User: The target is a DUF1871 domain-containing protein: MKTEEILTRIINAWDPLALLAGGAPSNEYDIEIKVICKQVNAATNETQIAQIIYTTFREKTGIELNLLSCLKCAFIVVQEIKGNQQ

The starting design is a 94-residue minibinder: SPSRLMDLDGEEPDEIFKEGFKALEKLSDEEIDKLLEEAVAYKEERGMIISEESIEIVREKARALKAGKPVDFKKMTKQELIILRNVSMNAINQ

Backbone model:
Amino acid sequence: MKTEEILTRIINAWDPLALLAGGAPSNEYDIEIKVICKQVNAATNETQIAQIIYTTFREKTGIELNLLSCLKCAFIVVQEIKGNQQ
Amino acid sequence: SPSRLMDLDGEEPDEIFKEGFKALEKLSDEEIDKLLEEAVAYKEERGMIISEESIEIVREKARALKAGKPVDFKKMTKQELIILRNVSMNAINQ
């Protein structure tokens, strides 16, 4: 499974802006996901991914996410990426 | 035309958003305040950082929509529009 597909599943499930819960279509976060995906690889650790998520949402939406929430998401992302390498 | 909700400039809300506005007309000010408090708590739980200033702006605009008054969506931040949308959609479920 490609990193973008992993990120899409995790970020949509997280729904950090509650947009999907509010009726937005499932591609609502795709711009942010693509920007995050370009910066994430097998060597990217949880702290780096959390910062990438925070910065991407701030730059693309103007909305500041709680960094601890971004870190929680980042741990799930790293675990899924590692699981797919096995 | 815009490809997603966050990129709307606010000139014309979509049909779902408009349906929520009609639902606000059926609510009291107290019910709107409760929906706003619930929407803010829900978003903060998911990680959104929301200022008191933005909460008050959304409250003002939701009450204006209830009263049938025009709202200039272009003057709201994206965060405020997202919160207002959630309040409006939750009103449908009342």
């Amino acid at each position: 499974m490609k990193t973008e597909e992993i990120l899409t599943r995790i970020i949509n499930a997280w729904d950090p802006l509650a947009l999907l819960a509010g009726g937005a279509p499932s591609n609502e976060y795709d711009i942010e996901i693509k920007v995050i995906c370009k910066q994430v690889n097998a060597a990217t650790n949880e702290t780096q991914i959390a910062q990438i998520i925070y910065t991407t949402f701030r730059e693309k939406t103007g909305i500041e996410l709680n960094l601890l929430s971004c870190l929680k998401c980042a741990f799930i992302v790293v675990q899924e990426i590692k699981g797919n390498q096995q | 035309s815009p490809s997603r909700l966050m990129d709307l400039d606010g000139e014309e809300p979509d049909e779902i958003f408009k349906e929520g506005f009609k639902a606000l007309e059926k609510l009291s000010d107290e019910e709107i305040d409760k929906l706003l408090e619930e929407a803010v708590a829900y978003k903060e739980e998911r990680g959104m950082i929301i200022s008191e200033e933005s909460i008050e702006i959304v409250r003002e605009k939701a009450r204006a929509l209830k009263a049938g008054k025009p709202v200039d969506f272009k003057k709201m931040t994206k965060q405020e529009l997202i919160i207002l949308r959630n309040v409006s959609m939750n009103a449908i479920n009342q």

How does it sit on the target?

Expert: Everything here, structures and binding effects alike, is computed rather than measured. In the binder's first helix, R4, L5 and M6 gather around target E28. In its third, Y42 and K43 lie against target A18, while R46 hydrogen-bonds to W14. The following loop, G47 to I49, pairs backbone to backbone with target E64 and N66. From the fifth helix, K78, Q79 and I82 rest on target T61, I63 and L19, respectively.

User: Binder K78 packs against target T61. What does K78→Q do?

Expert: The calculation sees essentially no difference. Glutamine keeps the T61 contact, suggesting that it needs no charge. The starting design remains the parent, the running best on which each mutant is built.

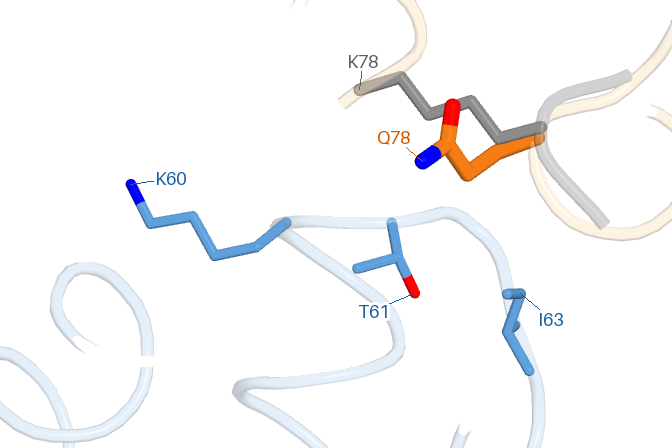
K78→Q near target K60, T61 and I63, with the old side chain gray, the new one orange and target residues blue. In every panel, a dashed line is a polar contact in that particular model; the discussion ignores those that don't recur across predictions.

User: L35, in the binder's third helix, has no steady target contact. What about L35→A?

Expert: It is a predicted gain and becomes the parent. Alanine makes no contact either, but binder Y42 gains a hydrogen bond to target D15, N86 gains one to the A18 backbone, and R46 packs on W14. Binder I49 loses contacts along target E64 to N66. Any benefit is presumably indirect, perhaps from the helices settling differently.

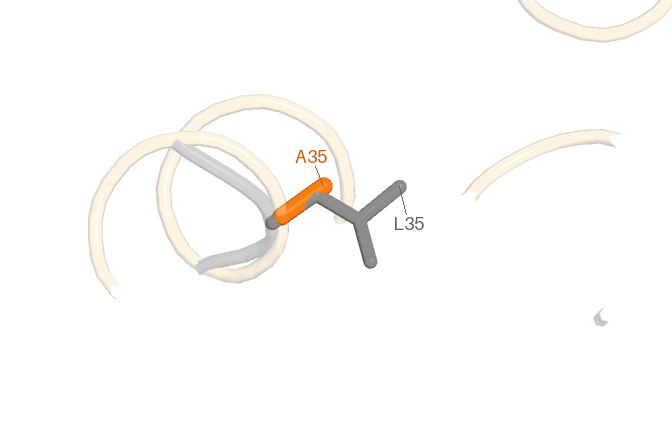
L35→A, with the old binder overlaid on the new pose and no target residue close enough to draw.

User: And D7→N, at a binder loop position with no lasting hold on the target?

Expert: This is computed to be favorable and is carried forward. N7 also stays clear, while binder M48 picks up target L65 and R46 loses its backbone hydrogen bond to W14. Removing a negative charge may help, but the contacts offer no clear explanation.

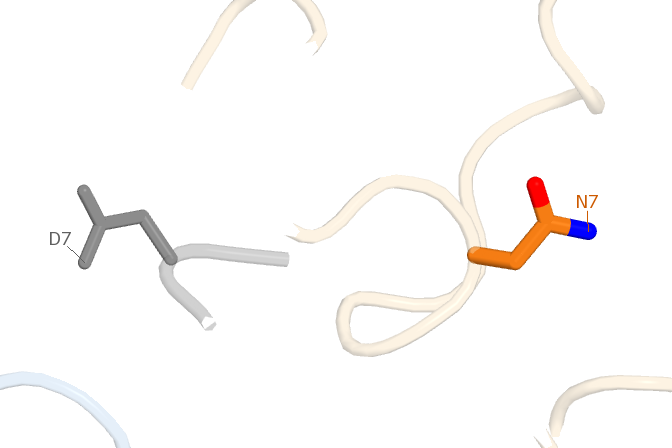
D7→N, with the old binder overlaid on the new pose and no target residue within drawing range.

User: In this parent, binder M6 no longer touches the target consistently. How does M6→Y fare?

Expert: It comes out about level in silico and is not kept. Tyrosine reaches target A24, but that small surface apparently adds little.

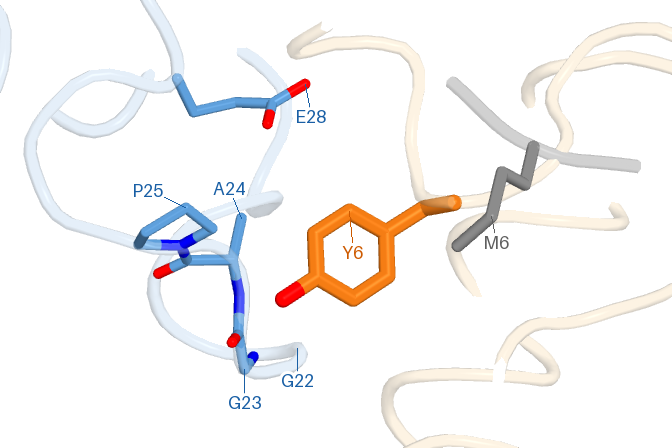
M6→Y beside target G22, G23, A24, P25 and E28.

User: Binder K43 hydrogen-bonds to the backbone of target L17 and packs on A18. What happens with K43→E?

Expert: The predicted loss is large, and the binder can no longer be placed with confidence. Glutamate probably fits poorly because it brings a negative charge up to nonpolar side chains and backbone carbonyl oxygens.

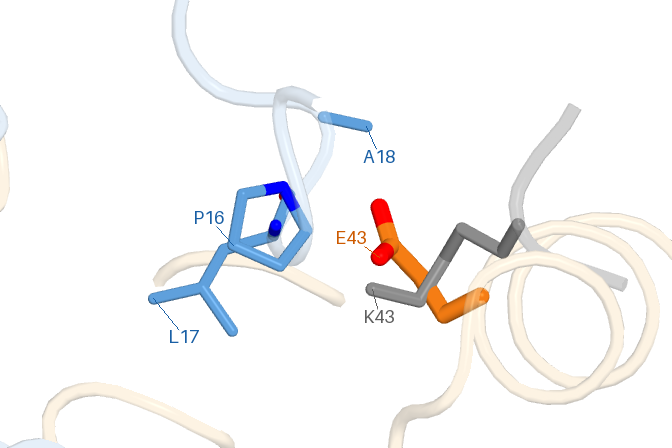
K43→E beside target P16, L17 and A18.

User: G47, in the binder's loop, only grazes target N66 and S69. What about G47→E?

Expert: It is strongly disfavored by the calculation, with no reliable pose to inspect. Glycine allows backbone angles and close approaches that other residues resist, so glutamate may distort or crowd the loop.

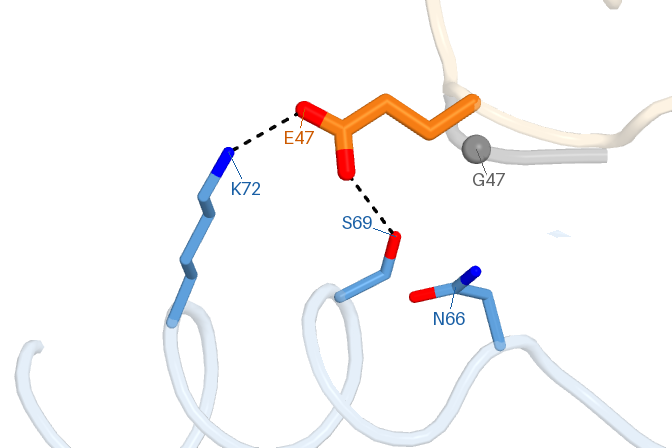
G47→E near target N66, S69 and K72.

User: Binder R46 packs on target W14 and hydrogen-bonds to its backbone, while its own backbone bonds to S69. How does R46→K compare?

Expert: It underperforms badly in silico, and the binder's placement becomes uncertain. Lysine preserves the charge, so what matters is likely arginine's flat guanidinium group, which can donate several hydrogen bonds at once.

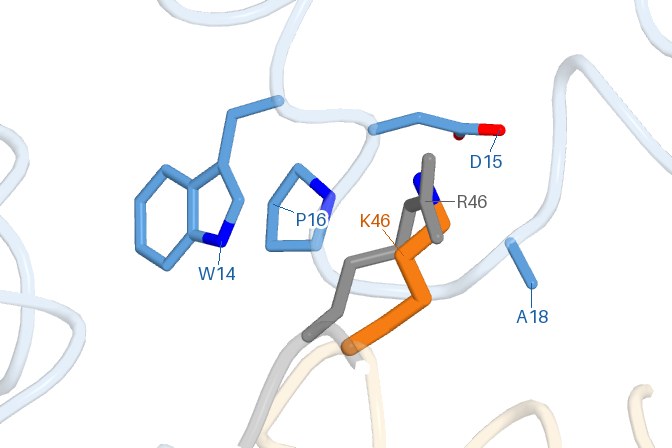
R46→K near target W14, D15, P16 and A18.

User: Back to binder K43, with its contacts to target L17 and A18. What does K43→I do?

Expert: The calculation favors it, making it the new parent. Isoleucine merely brushes A18. Binder R46 regains its backbone bond to W14 and packs on D15, and I16 reaches target G23, though other contacts go, including K78's hydrogen bond to the T61 backbone. Lysine's bond to L17 is evidently dispensable; a compact nonpolar residue may suit this spot and leave R46 room to settle.

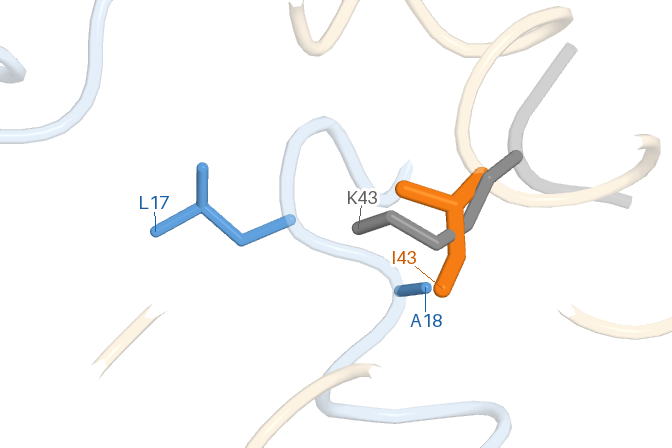
K43→I beside target L17 and A18.

User: Binder K78 still packs on target T61. What does K78→Q do in this parent?

Expert: Here it is a predicted gain and is kept. Glutamine again rests on T61. Binder R46 adds a hydrogen bond to the D15 backbone and packing on A18, and I49 packs on L65, while M6, I16 and N86 lose target contacts. The local contact does not explain the gain, and the earlier neutral result suggests it depends on the intervening substitutions.

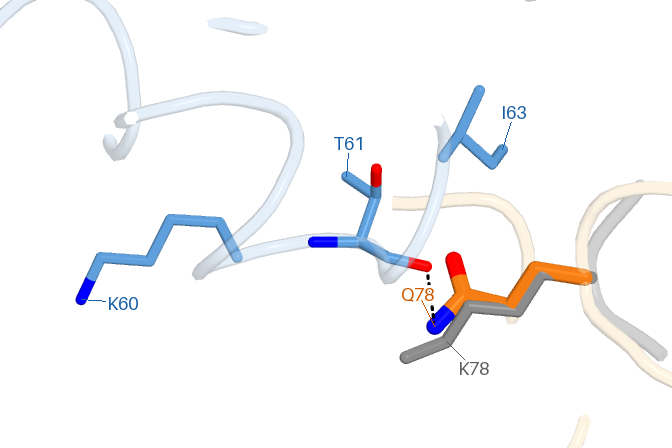
K78→Q in the later parent, near target K60, T61 and I63.

User: Binder R46 now hydrogen-bonds to the backbones of target W14 and D15 and packs on P16 and A18. What about R46→W?

Expert: That is computed to be highly unfavorable. Tryptophan packs on W14 and keeps the bond made by its own backbone, but arginine's side-chain bonds and its packing on P16 and A18 vanish. Together with lysine, this suggests that neither charge nor a flat surface is sufficient alone.

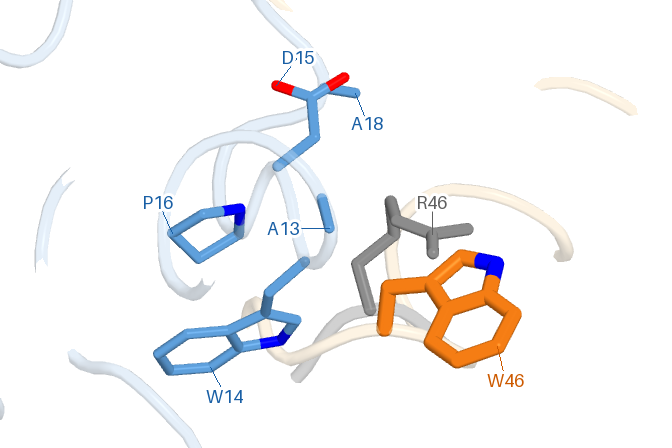
R46→W near target A13, W14, D15, P16 and A18.

User: I82, in the binder's fifth helix, lies against target L17 and L19. How does I82→K do?

Expert: It falls far behind the parent in silico. Lysine touches both leucines and also I63, but binder R46 loses its hold on the D15 backbone and A18. Putting a charge into this hydrophobic patch probably costs more than the extra packing returns.

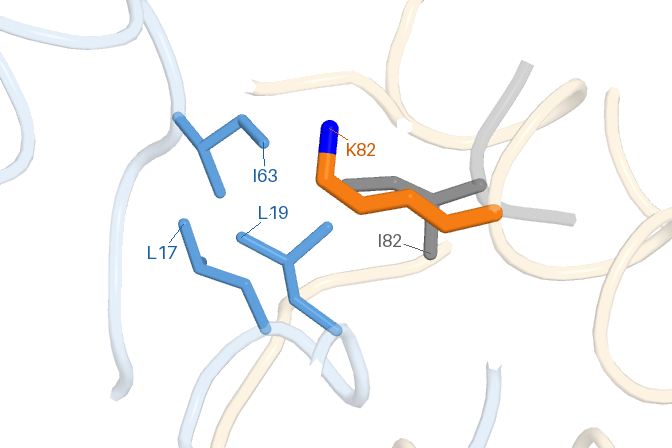
I82→K against target L17, L19 and I63.

User: Binder I49 pairs its backbone with target E64 and packs along E64, L65 and N66. What about I49→R?

Expert: The calculation disfavors it. Arginine only skims N66, the backbone pairing is gone, and binder R46 again slips from D15 and A18. Isoleucine's nonpolar bulk likely holds the loop where that pairing can form.

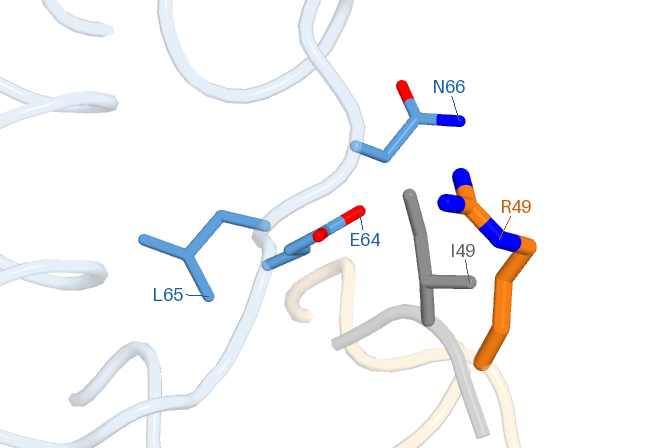
I49→R beside target E64, L65 and N66.

User: And I49→T, replacing the same isoleucine along target E64 to N66?

Expert: This gives a large predicted loss. Threonine makes no stable target contact, and R46 suffers the same losses. It branches like isoleucine but is smaller and polar, so branching alone seems unable to anchor the loop.

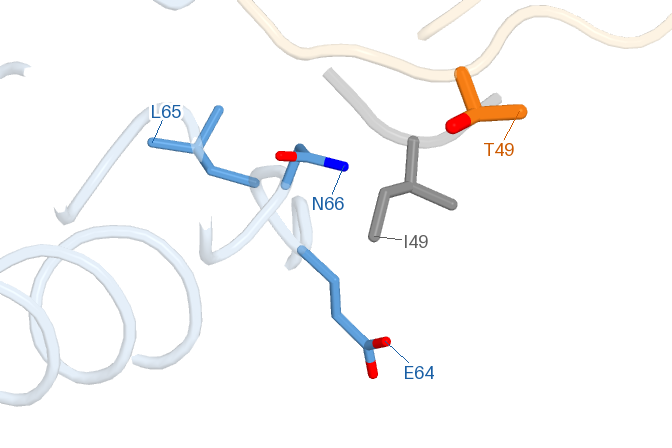
I49→T beside target E64, L65 and N66.

User: Binder L5 now packs on target L19, G23 and A24. What does L5→E do?

Expert: It underperforms in silico. Glutamate loses that packing, although binder R4 moves onto L19. The nonpolar surface probably offers a carboxylate nothing to compensate for shedding water.

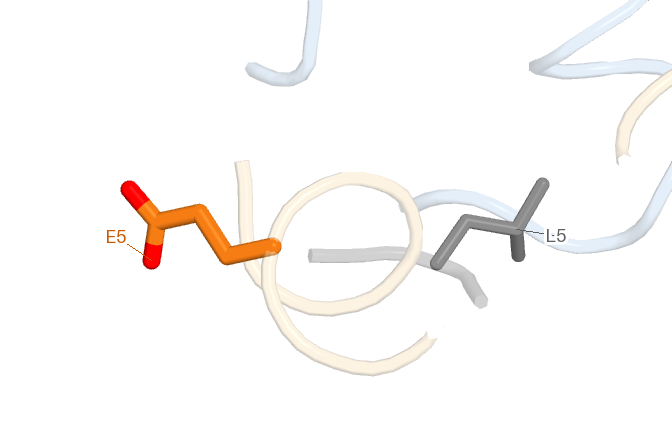
L5→E, with the old binder overlaid on the new pose and no target residue near enough to show.

User: Binder A35 has no steady target contact. What about restoring leucine with A35→L?

Expert: The predicted effect is negligible, and alanine stays. Leucine does not engage the target either. Alanine's earlier advantage therefore seems to depend on the surrounding sequence.

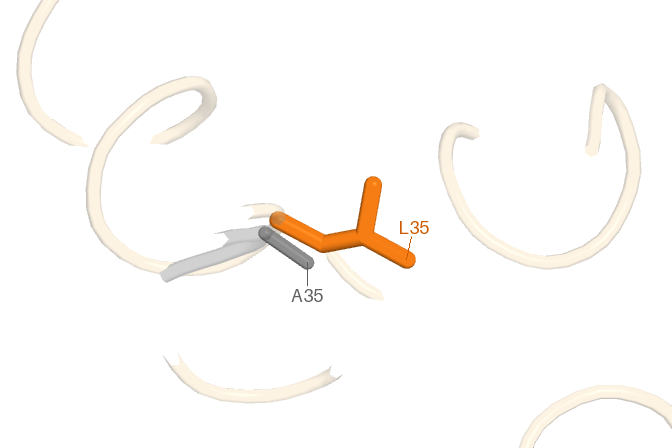
A35→L, with no target residue close enough to draw.

User: P2, at the start of the binder's first helix, makes no regular target contact. How does P2→V fare?

Expert: It is computed to be neutral, so the parent stands. Valine reaches target L19, but a contact so near the chain's end may be too loosely held to matter.

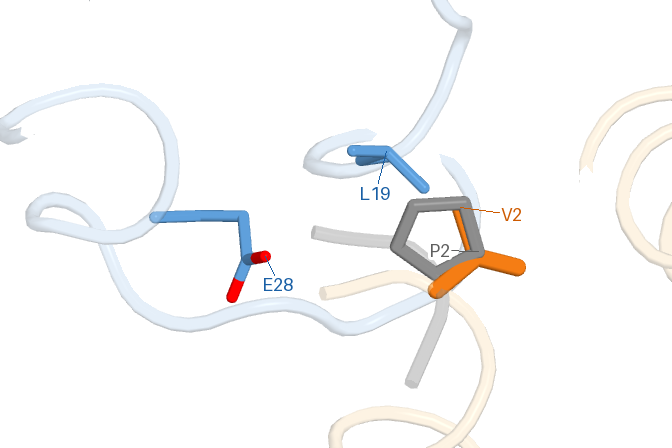
P2→V near target L19 and E28.

User: What about P2→F at that same unengaged position?

Expert: The calculation rates it about even with the parent, and it is not adopted. Phenylalanine finds no steady contact, consistent with a tolerant position at the edge of the interface.

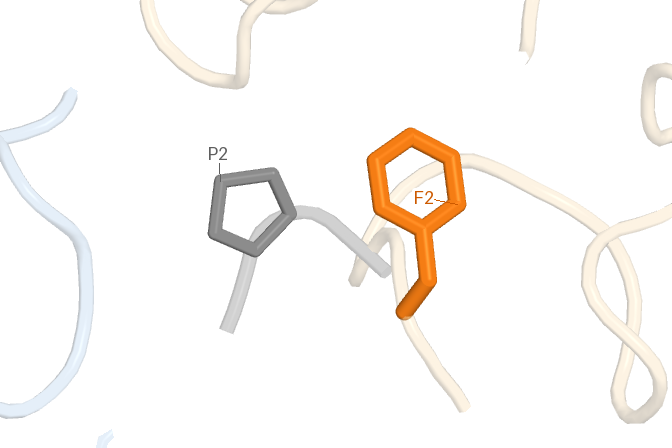
P2→F, with the old binder overlaid on the new pose and no target residue in drawing range.

User: Which design comes out best overall?

Expert: The one combining D7→N, L35→A, K43→I and K78→Q, which far outperforms the start in silico and has a confidently predicted interface: SPSRLMNLDGEEPDEIFKEGFKALEKLSDEEIDKALEEAVAYIEERGMIISEESIEIVREKARALKAGKPVDFKKMTQQELIILRNVSMNAINQ

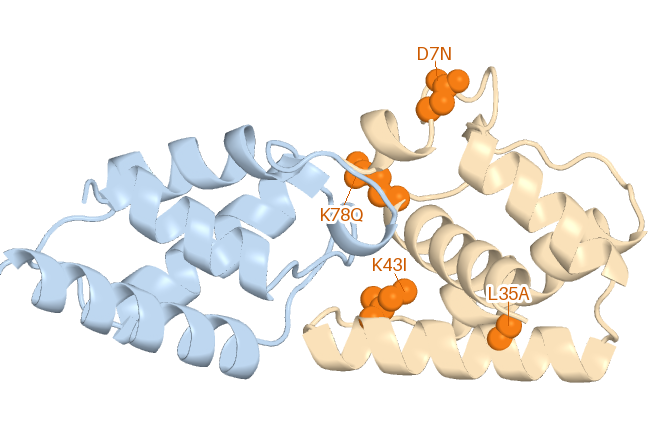
The whole final complex, with the target pale blue, the binder pale orange and side chains that differ from the start as orange spheres.

User: So what does this target want from a binder?

Expert: The predictions favor arginine at binder position 46, hydrogen-bonding to the backbones of target W14 and D15. Next to it they favor glycine at 47 and isoleucine at 49, in a loop that pairs with the backbones of target N66 and E64. They also favor nonpolar side chains on the target's hydrophobic surface: I82 on L17 and L19, and L5 on L19, G23 and A24.

Binder R4, Y42, M48, R85 and M89 add contacts, including R4's salt bridge to target E28, but their side-chain preferences are untested. Isoleucine at 43 and asparagine at 7 are preferred despite little or no direct contact, while the predicted benefits of A35 and Q78 depend on context. Extra contacts from positions 2 and 6 bring no computed advantage.

The predictions argue against glutamate at binder positions 5, 43 or 47, lysine at 82, arginine or threonine at 49, and replacing R46, even with lysine.